Designing a minibinder against a streptococcal nucleotide-binding domain

Let us begin with a phenylalanine, sitting in a loop just ahead of the last strand of our target, a nucleotide-binding domain-containing protein from Streptococcus. That ring, the strand and a neighboring loop frame our site. Every structure and outcome here is computed, and nothing has been measured.

The target sequence: MIKDVSIKTSYLHKGFRWKDIKSGTILNKHGSLKFEVQASGLQDYDIWWQVTNTGREAELANSLRGDFYGSELVEGRRVRKESTLYTGRHYVEAYLVKNGVCYGKSNPFEIIITDKFSIDFVR

The starting binder, 94 residues long: DLPDPDEEDVKGLELVKTFEREDEDGNRYRLEVYKGKEDPNRIKLILISEDGQVFIRTYLSKKEFERFLKKLEKYVSKNPSADELIFFIVEQLQ

In silico complex, binder last:
Amino acid sequence: MIKDVSIKTSYLHKGFRWKDIKSGTILNKHGSLKFEVQASGLQDYDIWWQVTNTGREAELANSLRGDFYGSELVEGRRVRKESTLYTGRHYVEAYLVKNGVCYGKSNPFEIIITDKFSIDFVR
Amino acid sequence: DLPDPDEEDVKGLELVKTFEREDEDGNRYRLEVYKGKEDPNRIKLILISEDGQVFIRTYLSKKEFERFLKKLEKYVSKNPSADELIFFIVEQLQ
Repeated sequence: MIKDVSIKTSYLHKGFRWKDIKSGTILNKHGSLKFEVQASGLQDYDIWWQVTNTGREAELANSLRGDFYGSELVEGRRVRKESTLYTGRHYVEAYLVKNGVCYGKSNPFEIIITDKFSIDFVR
Repeated sequence: DLPDPDEEDVKGLELVKTFEREDEDGNRYRLEVYKGKEDPNRIKLILISEDGQVFIRTYLSKKEFERFLKKLEKYVSKNPSADELIFFIVEQLQ
């Protein structure tokens, strides 16, 4: 049975404040992203993340195509942290895995990174 | 009432335009548009709401800035929420 899996994402730039963002949001370079899975029964599963970076800047830095990554425990929550290093379109997908079997996969969460403006969410 | 930006955050900038709005739920916001005193192509927008402040900084030529302000003025007249306004601005600057 395929579980319903979604991703909650927060963005931080220059240490101001974390802002929840939607898929497809356009953001600054050199910020921080925090991803968390939303699904029932998460304690039964390992959470693996695939991060896919696209665009010329990512290509030149040899950071194209995502590898799979584990989660980090932050204040009792399993999250994936990323930095907004390269301009372009980037995607994050989460997988729920148990005993080598995938029981759920999120839709891709799209991040668009630009250097044409900066945006900061200030308290 | 909504706070003014700190003096340090607008240092060297000239206020060009202010928009004040209230969304359908009664939530107020103010958008302030600044340009640099020494470099008028240096643009800063500050959106002030109950949630805090949002800074958006970019560079626009004189013609681009005038065109942007016209589009902004038209969109604000549609009474968007603060979040809708932020995403509109970001889309125009992309």

The binder's strand 4 pairs with the target's Ser118 to Val122, while its helix 2 lies against the target's Ile26 and that phenylalanine, Phe117. Mutations are always in the binder, and each variant is compared with the template, the best design so far.

Variant 1. We combine p.Glu24Lys, p.Gln53Leu and p.Val90Ala. Glu24, in a loop, has no lasting target contact; Gln53, on strand 4, pairs its backbone with the target's Val122; Val90, on helix 2, rests against the target's Ile26 and Phe117. Swapped into the template, these changes boost predicted binding, and all are carried forward. The new residues keep the old contacts, while the binder's Arg57 loses a hydrogen bond to the target's Ser118. The contacts do not explain the gain, and no single mutation can claim it.

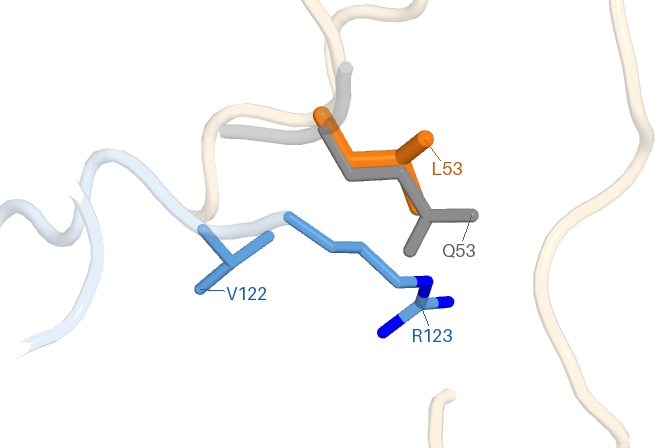
Here is p.Gln53Leu near the target's Val122 and Arg123, with the old side chain gray, the new one orange and target residues blue. Each close-up shows one of several predicted models, with close polar atoms joined by dashes; only those that persist from model to model count as bonds in the text.

Variant 2. Next come p.Asp51Pro, p.Phe55Trp and p.Glu91Gln. The loop residue Asp51 hydrogen-bonds through its backbone to the target's Arg17. Phe55, on strand 4, pairs with the target's Asp120 and leans on Val122, while Glu91, on helix 2, grazes its Ile26. Within the binder, these changes greatly decrease predicted affinity, so we keep the template. No reliable bound arrangement emerges. Proline may distort the approach to the strand, or tryptophan may be too bulky.

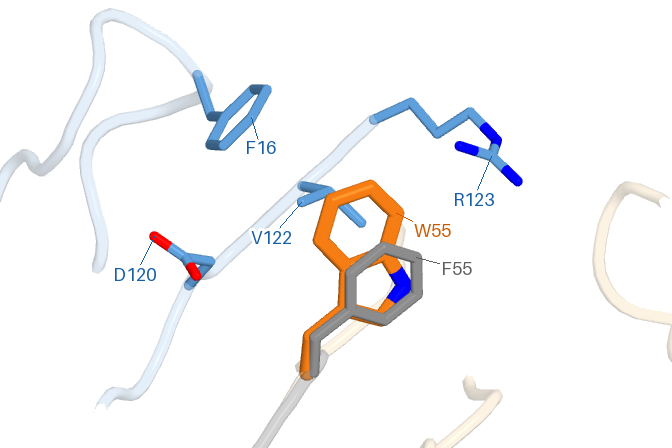
We see p.Phe55Trp, overlaid on the template's pose, with the target's Phe16, Asp120, Val122 and Arg123.

Variant 3. With p.Asp6Glu we lengthen a loop residue that forms a salt bridge with the target's Arg123. Predicted binding resembles that of the template, which stays. Glu6 only brushes Arg123, suggesting that this bridge contributes little.

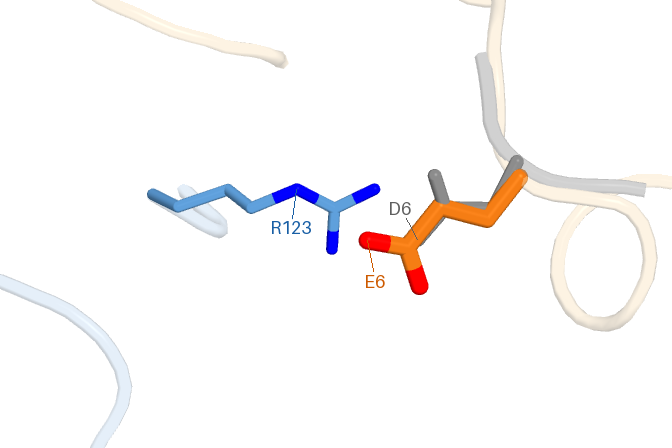
This is p.Asp6Glu beside the target's Arg123.

Variant 4. Now take p.Val54Pro and p.Phe87His. Val54, on strand 4, nestles against the target's Ile119 and Phe121, and Phe87, on helix 2, lies on its Thr25. Relative to the template, predicted binding deteriorates sharply, and both mutations are dropped. The model cannot place the binder with confidence. Proline lacks an amide hydrogen and fits strands poorly, but the smaller, more polar histidine could share the blame.

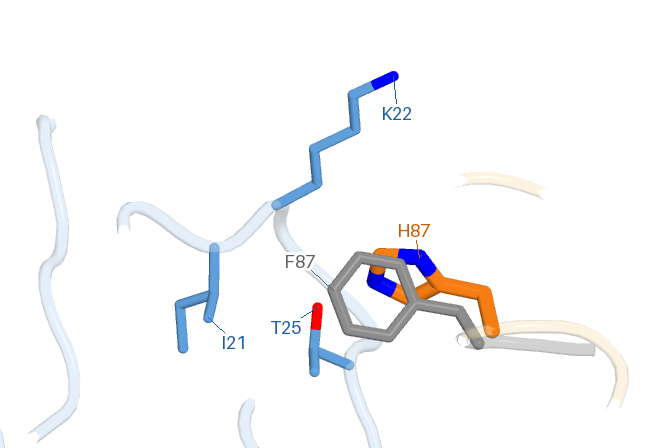
Overlaid on the template's pose, p.Phe87His appears with the target's Ile21, Lys22 and Thr25.

Variant 5. Here we have p.Ile56Gln and p.Asp83Asn. Ile56, on strand 4, contacts the target's Ile119, and Asp83, on helix 2, forms a salt bridge with its Lys19. According to the structural model, the pair greatly decreases binding, and the template stands. There is no trustworthy complex to inspect. We have put a polar group into a hydrophobic contact and removed a complementary charge, and either might be costly.

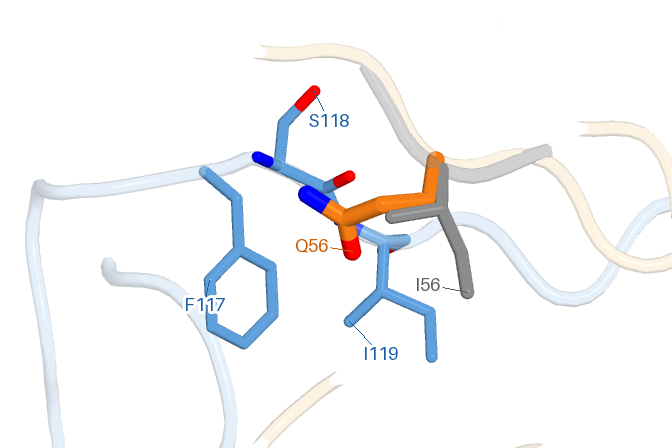
The view shows p.Ile56Gln, overlaid on the template's pose, with the target's Phe117, Ser118 and Ile119.

Variant 6. Consider p.Arg57Gly, on strand 4. Arg57 pairs its backbone with the target's Ser118 and forms a salt bridge with Asp120, but also sits near the positive charge of the target's Lys14. As modeled, the mutation appears to impair binding, and we leave it behind. The binder's placement becomes uncertain. Glycine removes the whole side chain, and its flexibility may loosen the paired strand.

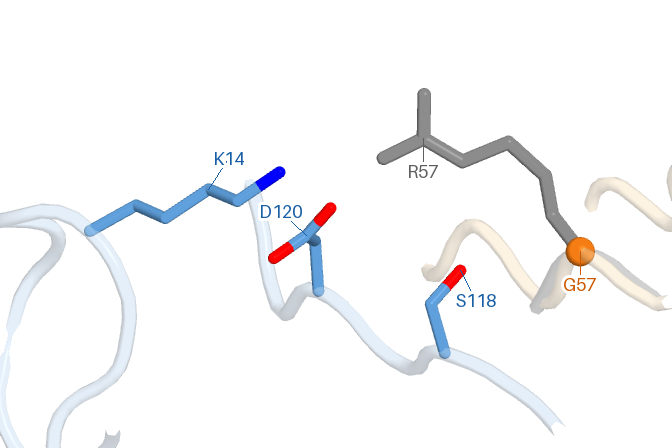
This shows p.Arg57Gly with the target's Lys14, Ser118 and Asp120.

Variant 7. We turn to p.Leu93Val on helix 2, where leucine presses against the target's Phe117. Swapped into the template, the change severely impairs predicted binding and is discarded. No convincing complex forms. Valine is still hydrophobic, but it is shorter and less suited to a helix, so it may fail to reach the ring.

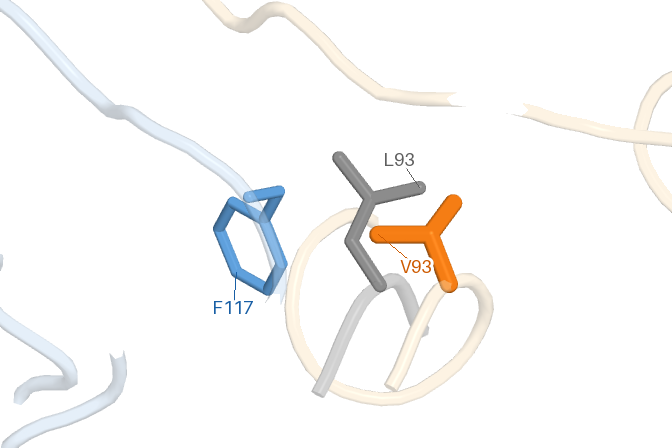
Here p.Leu93Val is drawn with the target's Phe117.

Variant 8. At the same position, p.Leu93Asn replaces that contact with the target's Phe117 by a polar amide. Within the binder, the change greatly decreases predicted affinity, so leucine stays. Again the binding mode is unresolved. Together, the two substitutions suggest that this spot needs leucine's combination of reach, hydrophobicity and helix preference.

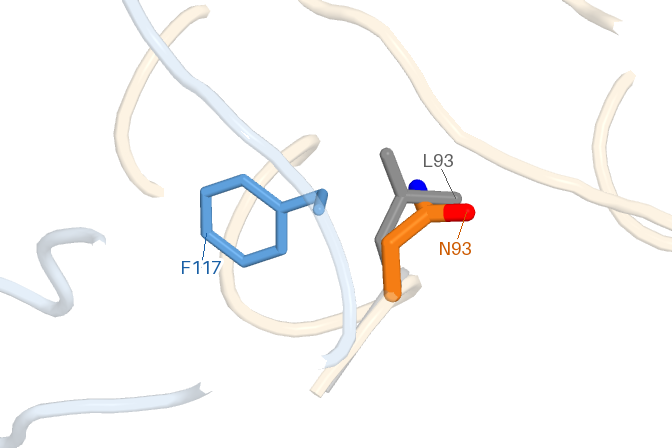
We see p.Leu93Asn, overlaid on the template's pose, beside the target's Phe117.

Variant 9. One helical turn back, p.Ala90Ile enlarges the residue tucked against the target's Ile26 and Phe117. Predicted binding trails that of the template, and we retain alanine. The model offers no dependable placement. Since both valine and alanine fit here, space is probably limited, and isoleucine may push the helix away.

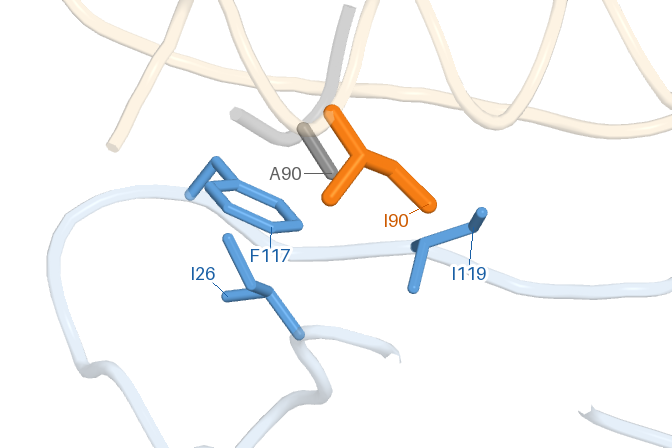
This is p.Ala90Ile among the target's Ile26, Phe117 and Ile119.

Variant 10. Next door on helix 2, p.Glu91His replaces the glutamate that skims the target's Ile26. Relative to the template, predicted binding improves, and this becomes our new template. His91 settles against Ile26 and hydrogen-bonds to the backbone of the target's Gly24. Its ring seems well suited to a spot offering both a hydrophobic surface and a polar backbone group.

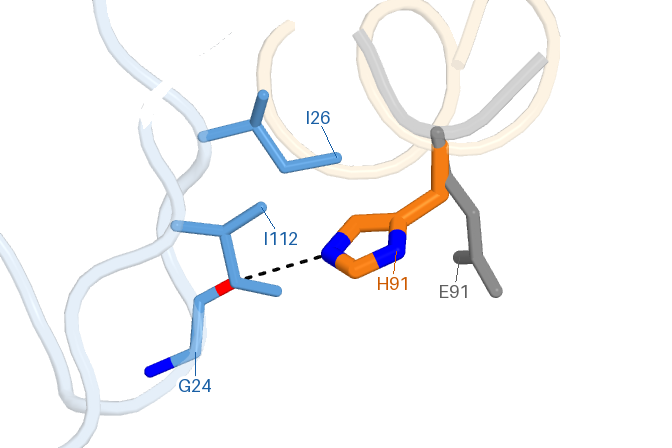
The view shows p.Glu91His with the target's Gly24, Ile26 and Ile112.

Variant 11. With p.Ile86Val we trim a helix 2 residue in light contact with the target's Ile119 and Phe121. According to the structural model, binding is essentially unaffected, and the template is unchanged. Val86 makes the same glancing contacts, so the extra methyl group apparently adds little.

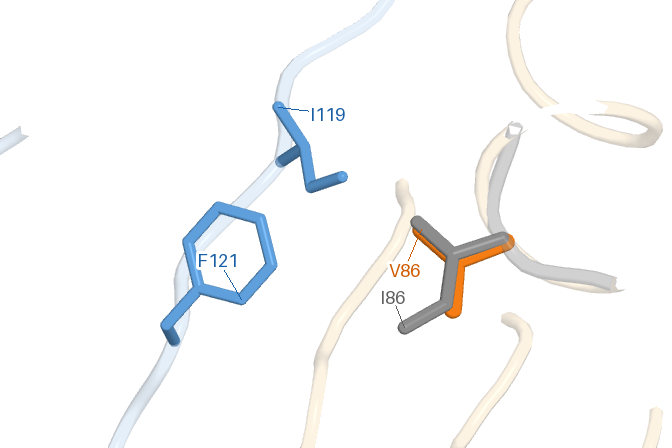
Here is p.Ile86Val near the target's Ile119 and Phe121.

Variant 12. Now we combine p.Asp9Glu, p.Phe55Ala and p.Asp83Tyr. The loop residue Asp9 and the helix residue Asp83 form salt bridges with the target's Arg123 and Lys19, respectively, and Phe55 covers its Val122. As modeled, the combination appears to impair binding severely, and it is set aside. Both bridges disappear, and Ala55 keeps its backbone pairing but loses the side-chain contact. Tyr83 reaches the target's Lys22 and Thr25, while the binder's Phe87 loses those same partners and His91 loses its hydrogen bond. Tyrosine may displace the helix from that loop, though we cannot separate the three effects.

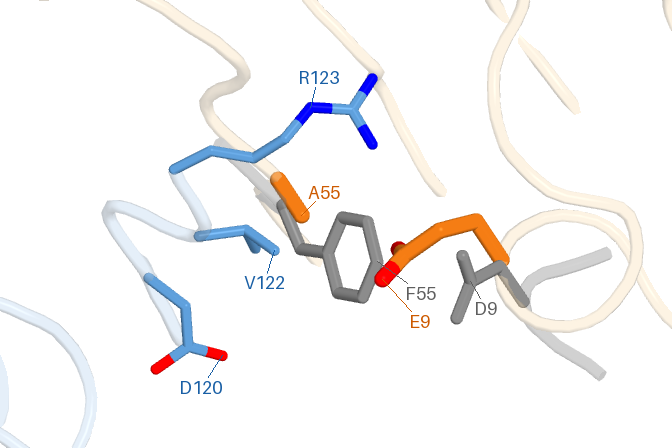
We see p.Phe55Ala and p.Asp9Glu with the target's Asp120, Val122 and Arg123.

Variant 13. In the loop before strand 4, p.Asp51Gln alters the residue whose backbone bonds to the target's Arg17. Swapped into the template, the change does not appreciably alter predicted binding, and it is not kept. Gln51 hydrogen-bonds to the target's Lys19 instead, perhaps an even trade.

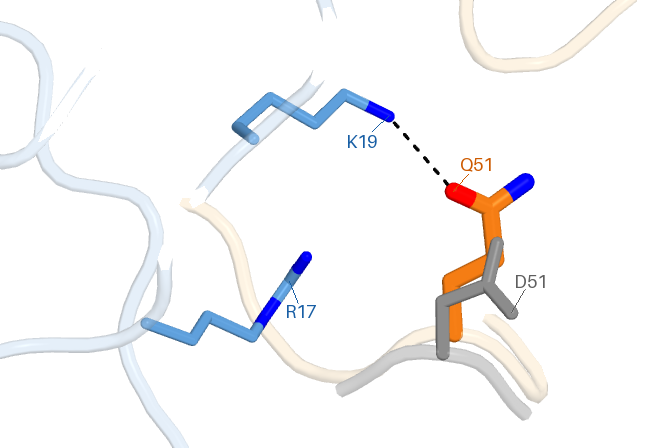
This shows p.Asp51Gln with the target's Arg17 and Lys19.

Variant 14. We pair p.Arg57Met with p.Ile86Val. In this template, Arg57 hydrogen-bonds to the target's Ser118, bridges to Asp120 and lies near Lys14; Ile86 brushes the target's Ile119 and Phe121. Within the binder, the changes increase predicted affinity, and both are carried forward. Met57 keeps the backbone pairing but gives up the salt bridge, and Val86 grazes Ile119. Because valine alone made little difference, methionine is the likelier cause. It removes the repulsion from Lys14 and, unlike glycine, suits a strand.

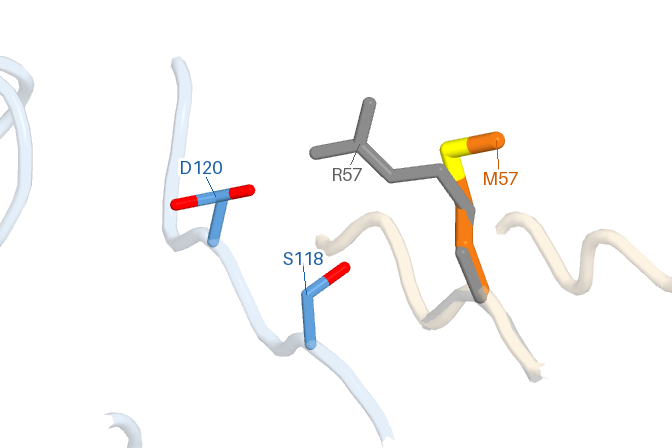
Here p.Arg57Met is drawn with the target's Ser118 and Asp120.

Variant 15. Both p.Asp1Asn and p.Gly52His fall in loops. Asp1 has no persistent target contact, and Gly52 just reaches the target's Arg17 and Arg123. Predicted binding surpasses that of the template, so we adopt both. His52 only brushes the target's Lys19 and Arg123, but the binder's Leu53 now lies against Val122 and Arg123 and extends the backbone pairing to Arg123. Meanwhile the binder's Asp6 and Asp9 lose their salt bridges, and Thr58 loses a hydrogen bond to the target's Lys116. Longer strand pairing may outweigh these losses, although neither mutation is tested alone.

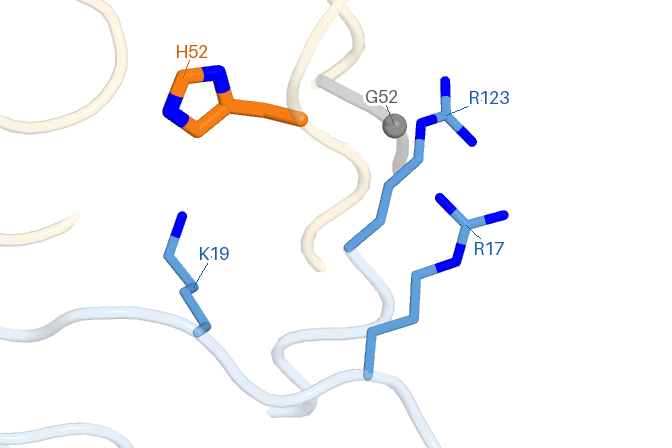
The view shows p.Gly52His with the target's Arg17, Lys19 and Arg123.

Variant 16. Take p.Phe55Tyr, p.Thr58Gly and p.Phe87Asp. On strand 4, Phe55 rests on the target's Asp120 and Val122, and Thr58 skims its Lys116 and Phe117. Phe87 spreads across the target's Lys22, Gly24 and Thr25. Relative to the template, predicted binding deteriorates sharply, and none is kept. Tyr55 retains the backbone pairing and the Val122 contact, and Gly58 still grazes Phe117. Asp87, however, scarcely reaches Thr25, and His91 loses its hydrogen bond. Losing the ring at 87 is a plausible cause, but the other mutations may contribute.

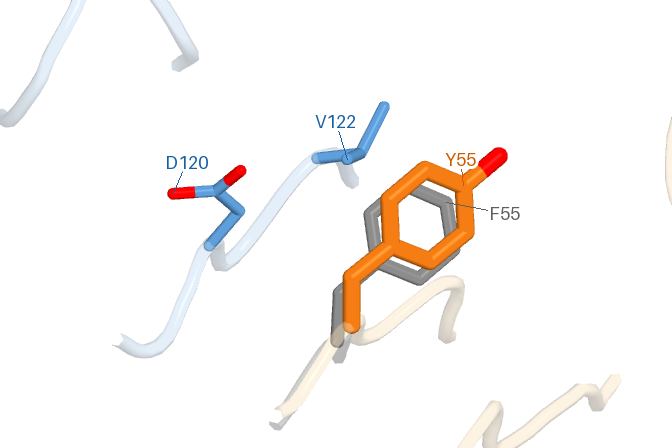
This is p.Phe55Tyr beside the target's Asp120 and Val122.

The best design overall is therefore variant 15, predicted to bind far better than the start, with a confidently modeled interface.

Its sequence: NLPDPDEEDVKGLELVKTFEREDKDGNRYRLEVYKGKEDPNRIKLILISEDHLVFIMTYLSKKEFERFLKKLEKYVSKNPSADELVFFIAHQLQ

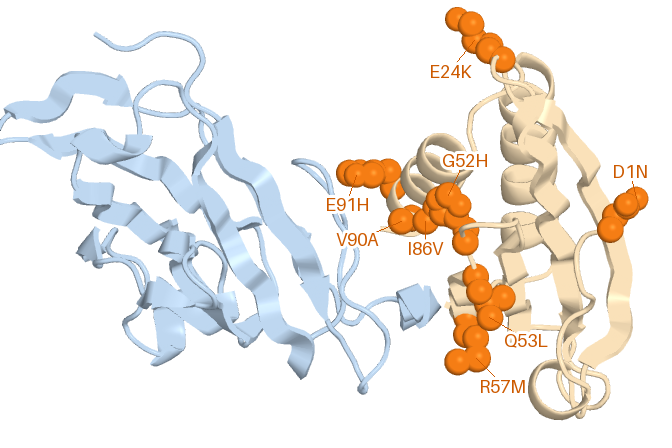
The whole final complex shows the target in pale blue and the binder in pale orange, with side chains that differ from the start as orange spheres.

So what does this target want? The predictions favor a binder strand, positions 53 to 57, paired with the target's Ser118 to Arg123. Its hydrophobic Val54 and Ile56 meet the target's Ile119, Phe55 covers Val122, and an uncharged methionine suits position 57. On helix 2, they favor Leu93 and a small residue at 90 against the target's Phe117, and His91 against its Gly24 and Ile26. The binder's Phe87 on the target's Lys22 to Thr25 loop and Asp83 opposite Lys19 also look worth keeping, though, like positions 54 to 56, they are only changed in combination.

The predictions argue against glycine at 57, bulk at 90, shorter or polar residues at 93 and, less certainly, proline in the paired strand. Salt bridges to the target's Arg123 and Asp120 appear dispensable; backbone pairing and well-fitted hydrophobic side chains seem to carry this interface.